# Nanobody design against a TonB family protein

The target was a TonB family protein from Pseudomonadota, possibly a single domain of it: MSARVIANVMPELPESLRDKPLEATVVVRFAIAADGNATATLIQATPDPRINQWLLGVFKHWRFFPALRDNAPVASTLEIRQPVSVQ

The starting binder was a nanobody (VHH) of 116 residues: QVQLQESGGGLVQAGGSLRLSCVASGRTFDDYYDVWFRQAPGKERKFVAAIYDRDTRYAESVKGRFTISRDNAKNTVHLQMNSLKPEDTAVYYCHSRDFPTGRDYWGKGTQVTVSS

This is the structural model for those sequences.
Amino acid sequence: MSARVIANVMPELPESLRDKPLEATVVVRFAIAADGNATATLIQATPDPRINQWLLGVFKHWRFFPALRDNAPVASTLEIRQPVSVQ
Amino acid sequence: QVQLQESGGGLVQAGGSLRLSCVASGRTFDDYYDVWFRQAPGKERKFVAAIYDRDTRYAESVKGRFTISRDNAKNTVHLQMNSLKPEDTAVYYCHSRDFPTGRDYWGKGTQVTVSS
Repeated sequence: MSARVIANVMPELPESLRDKPLEATVVVRFAIAADGNATATLIQATPDPRINQWLLGVFKHWRFFPALRDNAPVASTLEIRQPVSVQ
Repeated sequence: QVQLQESGGGLVQAGGSLRLSCVASGRTFDDYYDVWFRQAPGKERKFVAAIYDRDTRYAESVKGRFTISRDNAKNTVHLQMNSLKPEDTAVYYCHSRDFPTGRDYWGKGTQVTVSS
């Protein structure tokens, strides 16, 4: 049974980070421990380091059920493509 | 400090029902999930059910028979166990993962015995 995303809130980008148009897709890798603790890495980031730092703060609040093998929680990874748009 | 205490275990005949409760005391955060595990004698601890907010997950062997639920006002998680089988005999543990602090909490367990 695979890991499942159970909370994935994406707030609006703060106005202070909207000073230039941007259209990008990030690829975030979540390492999900057997206890459900997850850490995020941007394996494909935006060109704006300020937005990248903000995104990592957002992803800290994402929640997961861990994967199961033979009814035991196991560590796993998920990669998620997240579009980012500033108009 | 968070402390977890299970209750509601006991001896029941096959086909019967039990309702387990796990009361959390000292909890100051609401961003956590709760899991029921069980451990039969001489076996590894196994996942039974989990809940986060309204999202639930069940082990395949209990799906349709067990229901996990949460009473946030009382800081209590429940496991309603119906259609019990002898293979459900185990010590049942509640486990909580507190996301803001990264800490895990375990109850001491409650024995469930299902006789044929």

Residues are numbered sequentially along each chain, not by an antibody numbering scheme. All structures and outcomes here were computed, and none was tested by experiment.

The site on the target combined strand residues, including Arg4, Ile6, Asn37, Arg63 and Phe65, with loop residues at the N-terminus, at Asp35 and between Pro66 and Pro73. The nanobody's CDR1 and CDR3 faced the target's Asp35 and Arg63, its CDR2 covered Ile6 and Phe65, and its framework met the loop running to Pro73. Each trial made one replacement in the parent, meaning the best design up to that point, and was judged against it.

## Trial 1: aspartate 31 to isoleucine

In CDR1 of the starting design, Asp31 formed a salt bridge with the target's Arg63. Changing it to isoleucine was predicted to be very harmful. The variant could not be placed on the target with confidence. Isoleucine has no charge to offer an arginine, so the loss of the ion pair was the likely cause.

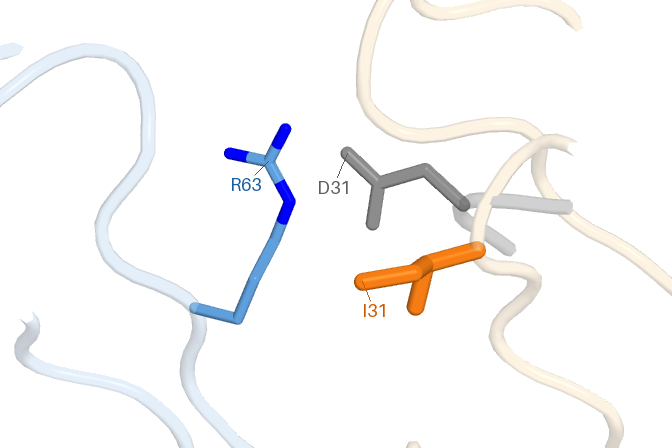
Aspartate 31 to isoleucine, overlaid on the parent's pose near Arg63, with the old side chain in gray, the new one in orange and target residues in blue. Here and below, any dashes link polar atoms that lie close in one sampled model; the text counts only contacts that most of the models share.

## Trial 2: alanine 50 to valine

The methyl group of Ala50, in CDR2, rested against the target's Phe65. With valine there, the design ranked lower, and its binding mode was uncertain. Although valine is hydrophobic, it branches right next to the backbone and may have crowded a spot where alanine fitted closely.

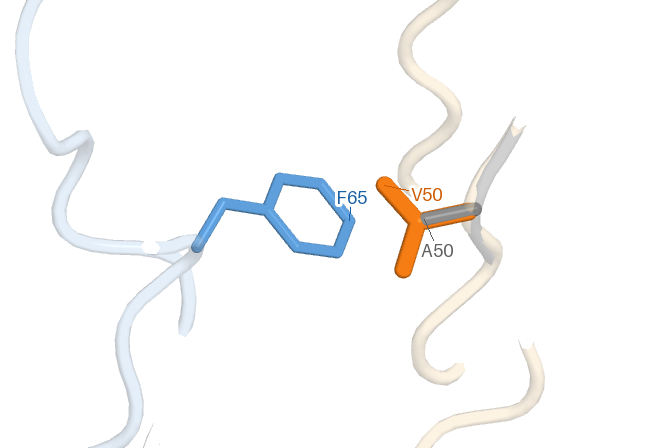
Aspartate-free side chains alanine and valine at position 50, with the variant overlaid on the parent's pose beside the target's Phe65.

## Trial 3: tyrosine 33 to alanine

Tyr33 in CDR1 hydrogen-bonded to the target backbone at Asp35 and Gly36 and lay against Gly36. Predicted affinity was lower after it was cut back to alanine. No reliable pose emerged, probably because a methyl group was too short to fill the space between this loop and the target.

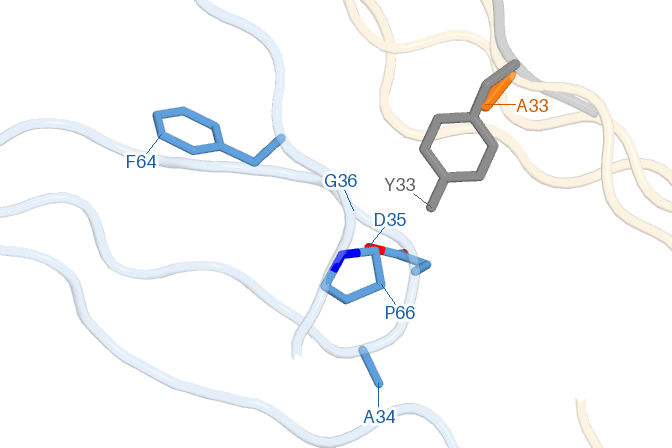
Tyrosine 33 to alanine, overlaid on the parent's pose near the target's Asp35, Gly36, Phe64 and Pro66.

## Trial 4: phenylalanine 99 to aspartate

The ring of Phe99, in CDR3, leaned on the target's Arg63. Aspartate in its place was predicted to destabilize the complex severely, and the model found no convincing arrangement of the two chains. An acid might seem a natural partner for arginine, but the binder's Asp31 already played that part. The replacement probably gave up a useful flat surface while bringing a second negative charge into the same area.

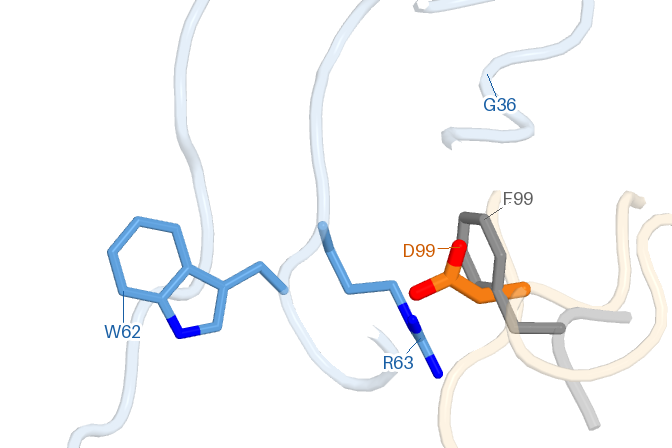
Phenylalanine 99 to aspartate, overlaid on the parent's pose near the target's Gly36, Trp62 and Arg63.

## Trial 5: arginine 97 to leucine

Arg97 in CDR3 made a salt bridge with the target's Asp35 and a hydrogen bond with Asn37. The leucine variant ranked far lower and had no dependable pose. Leucine can neither balance a carboxylate nor hydrogen-bond through its side chain, which suggested that this polar patch needed a charged partner.

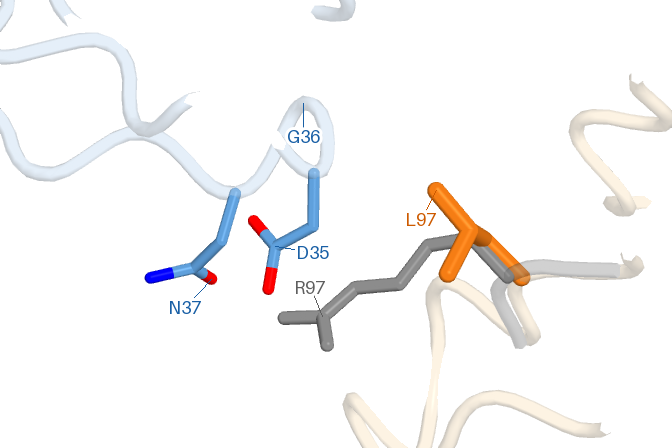
Arginine 97 to leucine, overlaid on the parent's pose near the target's Asp35, Gly36 and Asn37.

## Trial 6: arginine 97 to lysine

The same Arg97, paired with the target's Asp35 and Asn37, was next changed to lysine. Predicted affinity was much higher, and this design became the parent.

Lys97 kept both the salt bridge and the hydrogen bond, and it also packed against Asp35. Nearby, the binder's Tyr33 gained contact with the target's Phe65. The slimmer lysine may have delivered the positive charge while letting the surfaces settle closer together.

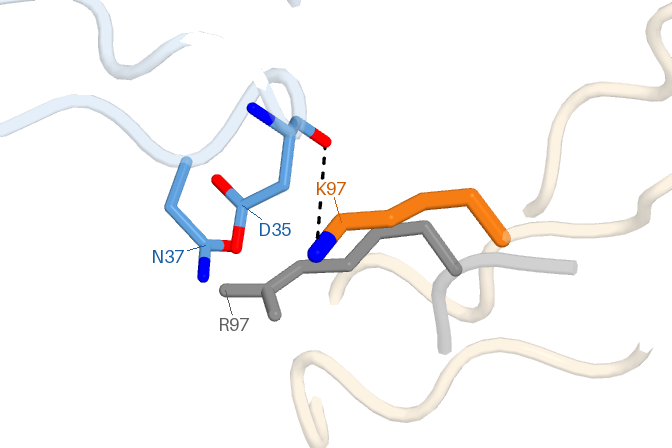
Arginine 97 to lysine, shown with the target's Asp35 and Asn37.

## Trial 7: alanine 50 to threonine

In the Lys97 parent, Ala50 of CDR2 still sat against the target's Phe65. Threonine at this position was predicted to be very harmful, and the variant's placement was uncertain. Threonine branches as valine does, so it may have caused similar crowding, with the added cost of a hydroxyl group beside a nonpolar ring.

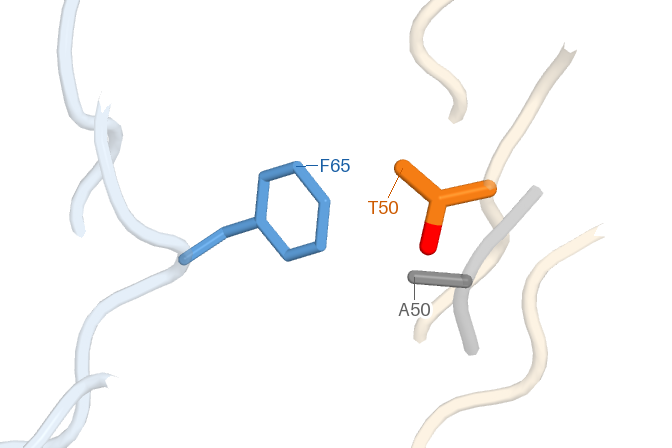
Alanine 50 to threonine, shown with the target's Phe65.

## Trial 8: tyrosine 33 to methionine

By this point, Tyr33 in CDR1 hydrogen-bonded to the backbone of the target's Asp35 and touched Phe65. Its replacement by methionine was predicted to be helpful and was carried forward alongside Lys97.

Met33 nestled against Phe65 and Pro66. The design gained despite losing the tyrosine's hydrogen bond and the one between the binder's Lys97 and the target's Asn37. Taken with the alanine result, this suggested that position 33 needed reach and nonpolar surface more than a hydroxyl group.

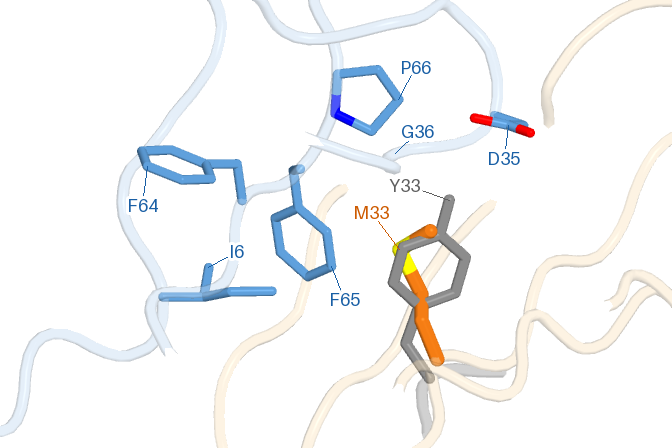
Tyrosine 33 to methionine, shown with target residues including Asp35, Gly36, Phe65 and Pro66.

## Trial 9: aspartate 104 to asparagine

Asp104 in CDR3 lay close to the target's Asp35, putting like charges side by side. Asparagine there was predicted to stabilize the complex, and it joined Lys97 and Met33 in the parent.

Asn104 hydrogen-bonded to Asp35 and packed against it. An amide is about the size of a carboxylate but is neutral and can donate hydrogen bonds, so the replacement probably turned a repulsion into an attraction with little change in shape.

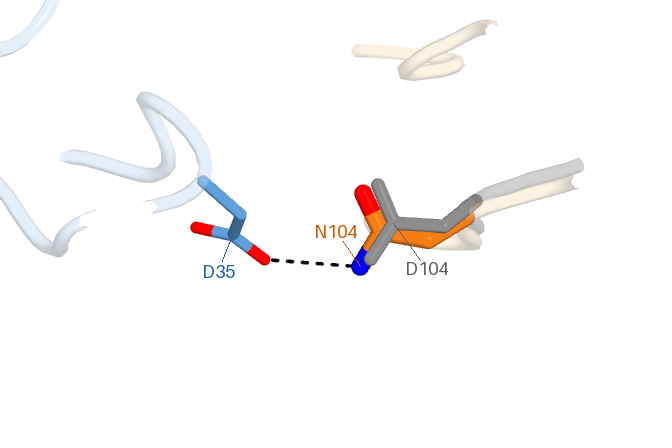
Aspartate 104 to asparagine, shown with the target's Asp35.

## Trial 10: glycine 102 to threonine

Gly102 in CDR3 only grazed the target's Asp35. The threonine variant ranked about level with the parent, so glycine stayed. Thr102 did reach the target's Asn37, but the added contact brought no clear predicted benefit, perhaps because it lay at the edge of the interface.

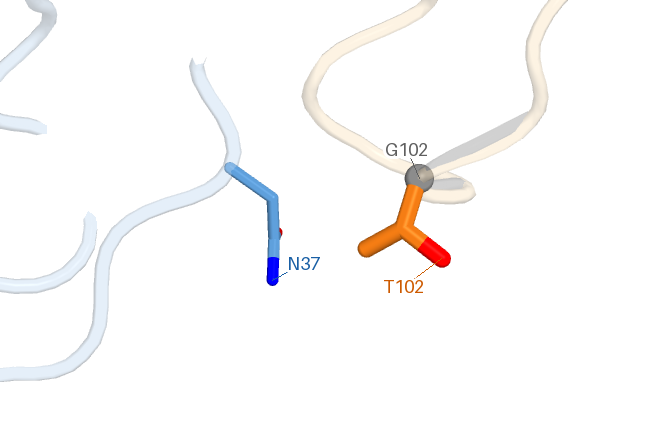
Glycine 102 to threonine, shown with the target's Asn37.

## Trial 11: aspartate 55 to serine

In CDR2, Asp55 lay against the target's Ile6 and Phe65. Serine was predicted to be harmless but no improvement, and it was not kept. Ser55 touched the same residues. The aspartate had formed no salt bridge, so a small neutral side chain could apparently do the same job.

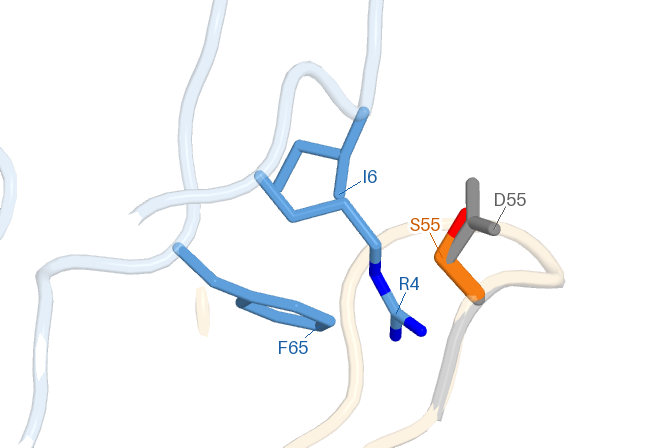
Aspartate 55 to serine, shown with the target's Arg4, Ile6 and Phe65.

## Trial 12: aspartate 31 to tyrosine

Asp31 of CDR1, still in its salt bridge with the target's Arg63, was changed to tyrosine. Predicted affinity was much lower.

Tyr31 hardly reached the arginine. The binder's Tyr52 gained a hydrogen bond to Arg63 and its Phe99 gained contact with the target's Ile6, but these did not compensate. As with isoleucine, the missing negative charge was the simplest explanation.

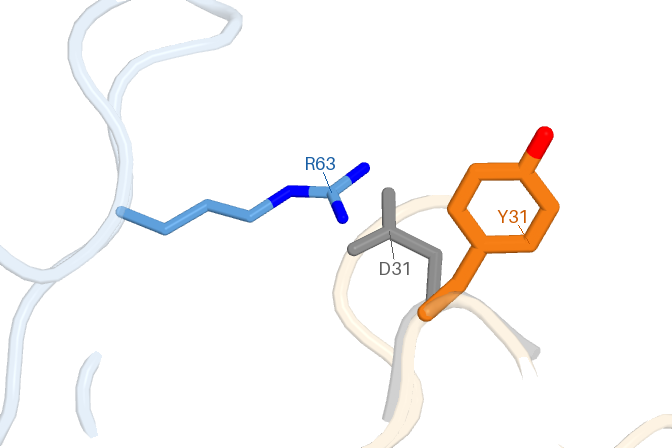
Aspartate 31 to tyrosine, shown with the target's Arg63.

## Trial 13: lysine 97 to glycine

Lys97 in CDR3 packed against the target's Asp35 and Asn37 and formed a salt bridge with Asp35. A change to glycine was predicted to destabilize the complex greatly. Gly97 had no lasting contact with the target. Glycine may also have loosened the loop, but the poor result with leucine pointed to the lost positive charge as the shared cause.

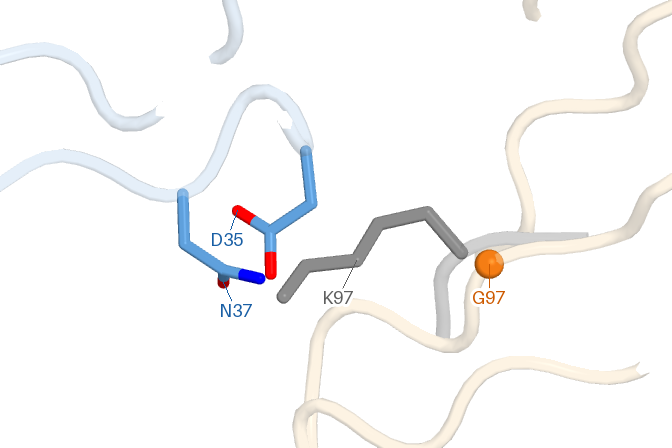
Lysine 97 to glycine, shown with the target's Asp35 and Asn37.

## Trial 14: aspartate 31 to glutamate

Glutamate was tried in place of Asp31, the CDR1 partner of the target's Arg63. Predicted affinity was essentially unchanged, and the parent kept its aspartate.

Glu31 preserved the salt bridge, and the binder's Phe99 picked up contact with the target's Ile6. Both acids ranked alike while both neutral residues ranked far lower, so charge seemed to matter more here than exact length.

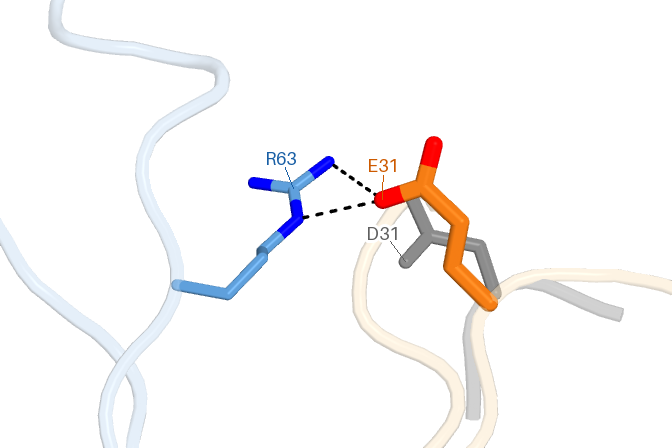
Aspartate 31 to glutamate, shown with the target's Arg63.

## Trial 15: tyrosine 52 to arginine

Tyr52 in CDR2 spread across the target's Ile6, Arg63 and Phe65. With arginine instead, the design ranked far lower.

Arg52 touched the same residues and added a hydrogen bond to the backbone of Phe64, but it brought a positive charge close to Arg63. The binder's Phe99 shifted its contact from Arg63 to Asn37, Lys97 lost its packing against Asn37, and Asn104 lost its hydrogen bond to Asp35. Repulsion between the arginines probably unsettled the interface as far as CDR3.

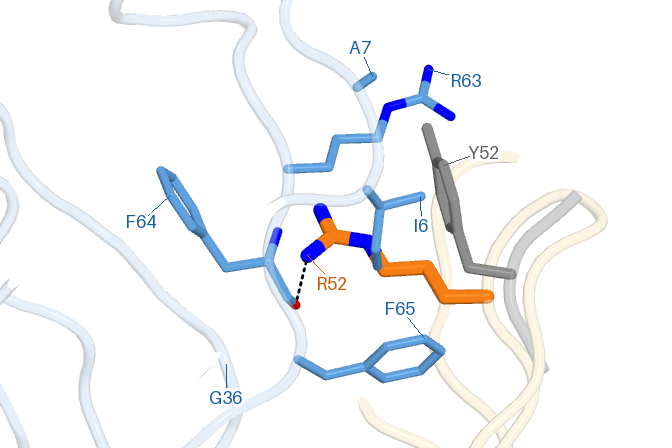
Tyrosine 52 to arginine, shown with target residues including Ile6, Arg63, Phe64 and Phe65.

## Trial 16: tyrosine 58 to phenylalanine

Tyr58 in CDR2 only brushed the target's Met1. Removing its hydroxyl group to give phenylalanine was predicted to be harmless, with no gain, and tyrosine was retained. Phe58 was just as marginal a contact, which suggested that the hydroxyl contributed little to the interface.

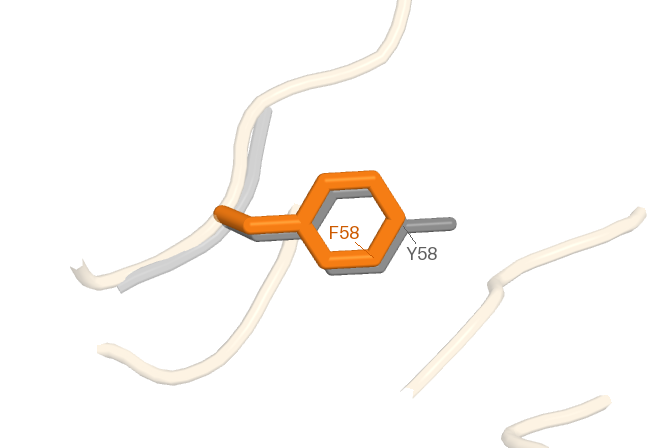
Tyrosine 58 to phenylalanine, with no target residue close enough to be drawn.

## Trial 17: alanine 50 to phenylalanine

Ala50, the small CDR2 residue against the target's Phe65, was enlarged to phenylalanine. This was predicted to be harmful, and the parent was retained.

Phe50 contacted both Ile6 and Phe65, and its neighbours rearranged. The binder's Val35 and Phe47 gained contact with Phe65, and Tyr52 reached the target's Ala7. However, Tyr52 lost Phe65, Met33 lost Pro66, and Asp55 lost Ile6. The ring seemed to displace packing that had already worked. Every larger residue tried here ranked below alanine, consistent with limited room.

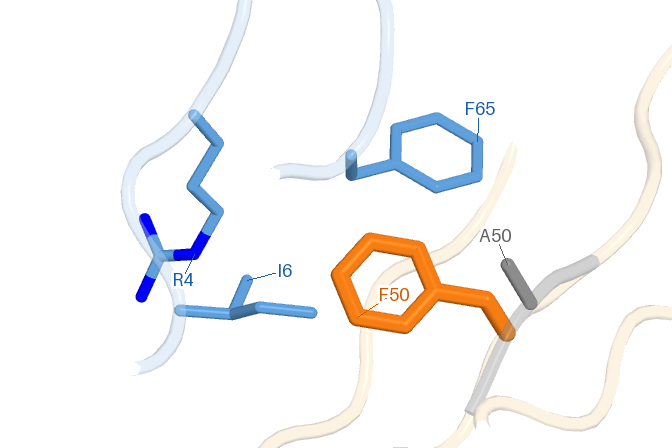
Alanine 50 to phenylalanine, shown with the target's Arg4, Ile6 and Phe65.

## The final design

The best design came from trial 9 and combined arginine 97 to lysine, tyrosine 33 to methionine and aspartate 104 to asparagine. It ranked far higher than the starting nanobody, and its interface was predicted with confidence.

Its sequence was: QVQLQESGGGLVQAGGSLRLSCVASGRTFDDYMDVWFRQAPGKERKFVAAIYDRDTRYAESVKGRFTISRDNAKNTVHLQMNSLKPEDTAVYYCHSKDFPTGRNYWGKGTQVTVSS

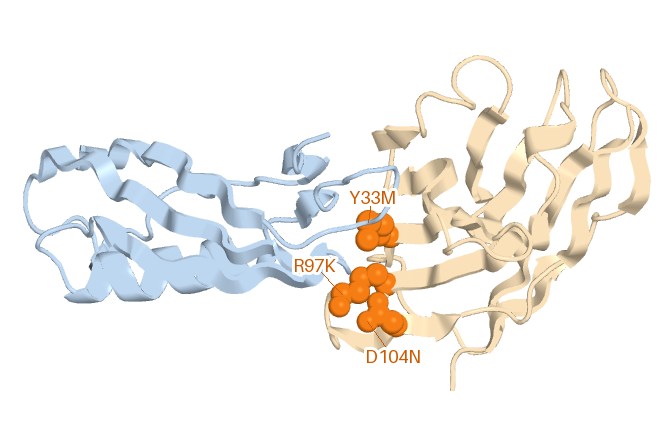
The whole final complex, with the target in pale blue, the binder in pale orange and the side chains that differ from the start as orange spheres.

## What this target wants from a binder

The predictions favored an opposite charge at each of the target's Arg63 and Asp35. Arg63 was best served by aspartate or glutamate at binder position 31, with the aromatic Tyr52 and Phe99 alongside. Asp35 was best served by lysine at 97, which ranked well above arginine, and by a neutral hydrogen-bond donor, asparagine, at 104.

Around the target's Phe65, the models preferred fitted packing: a long, flexible methionine at binder position 33, a small alanine at 50 and the ring of Tyr52. Binder positions 55, 58 and 102 each tolerated the one alternative tried, without gain. The binder's Phe37, Lys46, Phe47, Thr56 and Arg57 also contacted the target from start to finish but were never varied, so their preferences remained unknown.

The predictions argued against neutral residues at 31 or 97, like charges beside the target's Arg63 or Asp35, an acid in place of the ring at 99, a very short side chain at 33 and extra bulk at 50.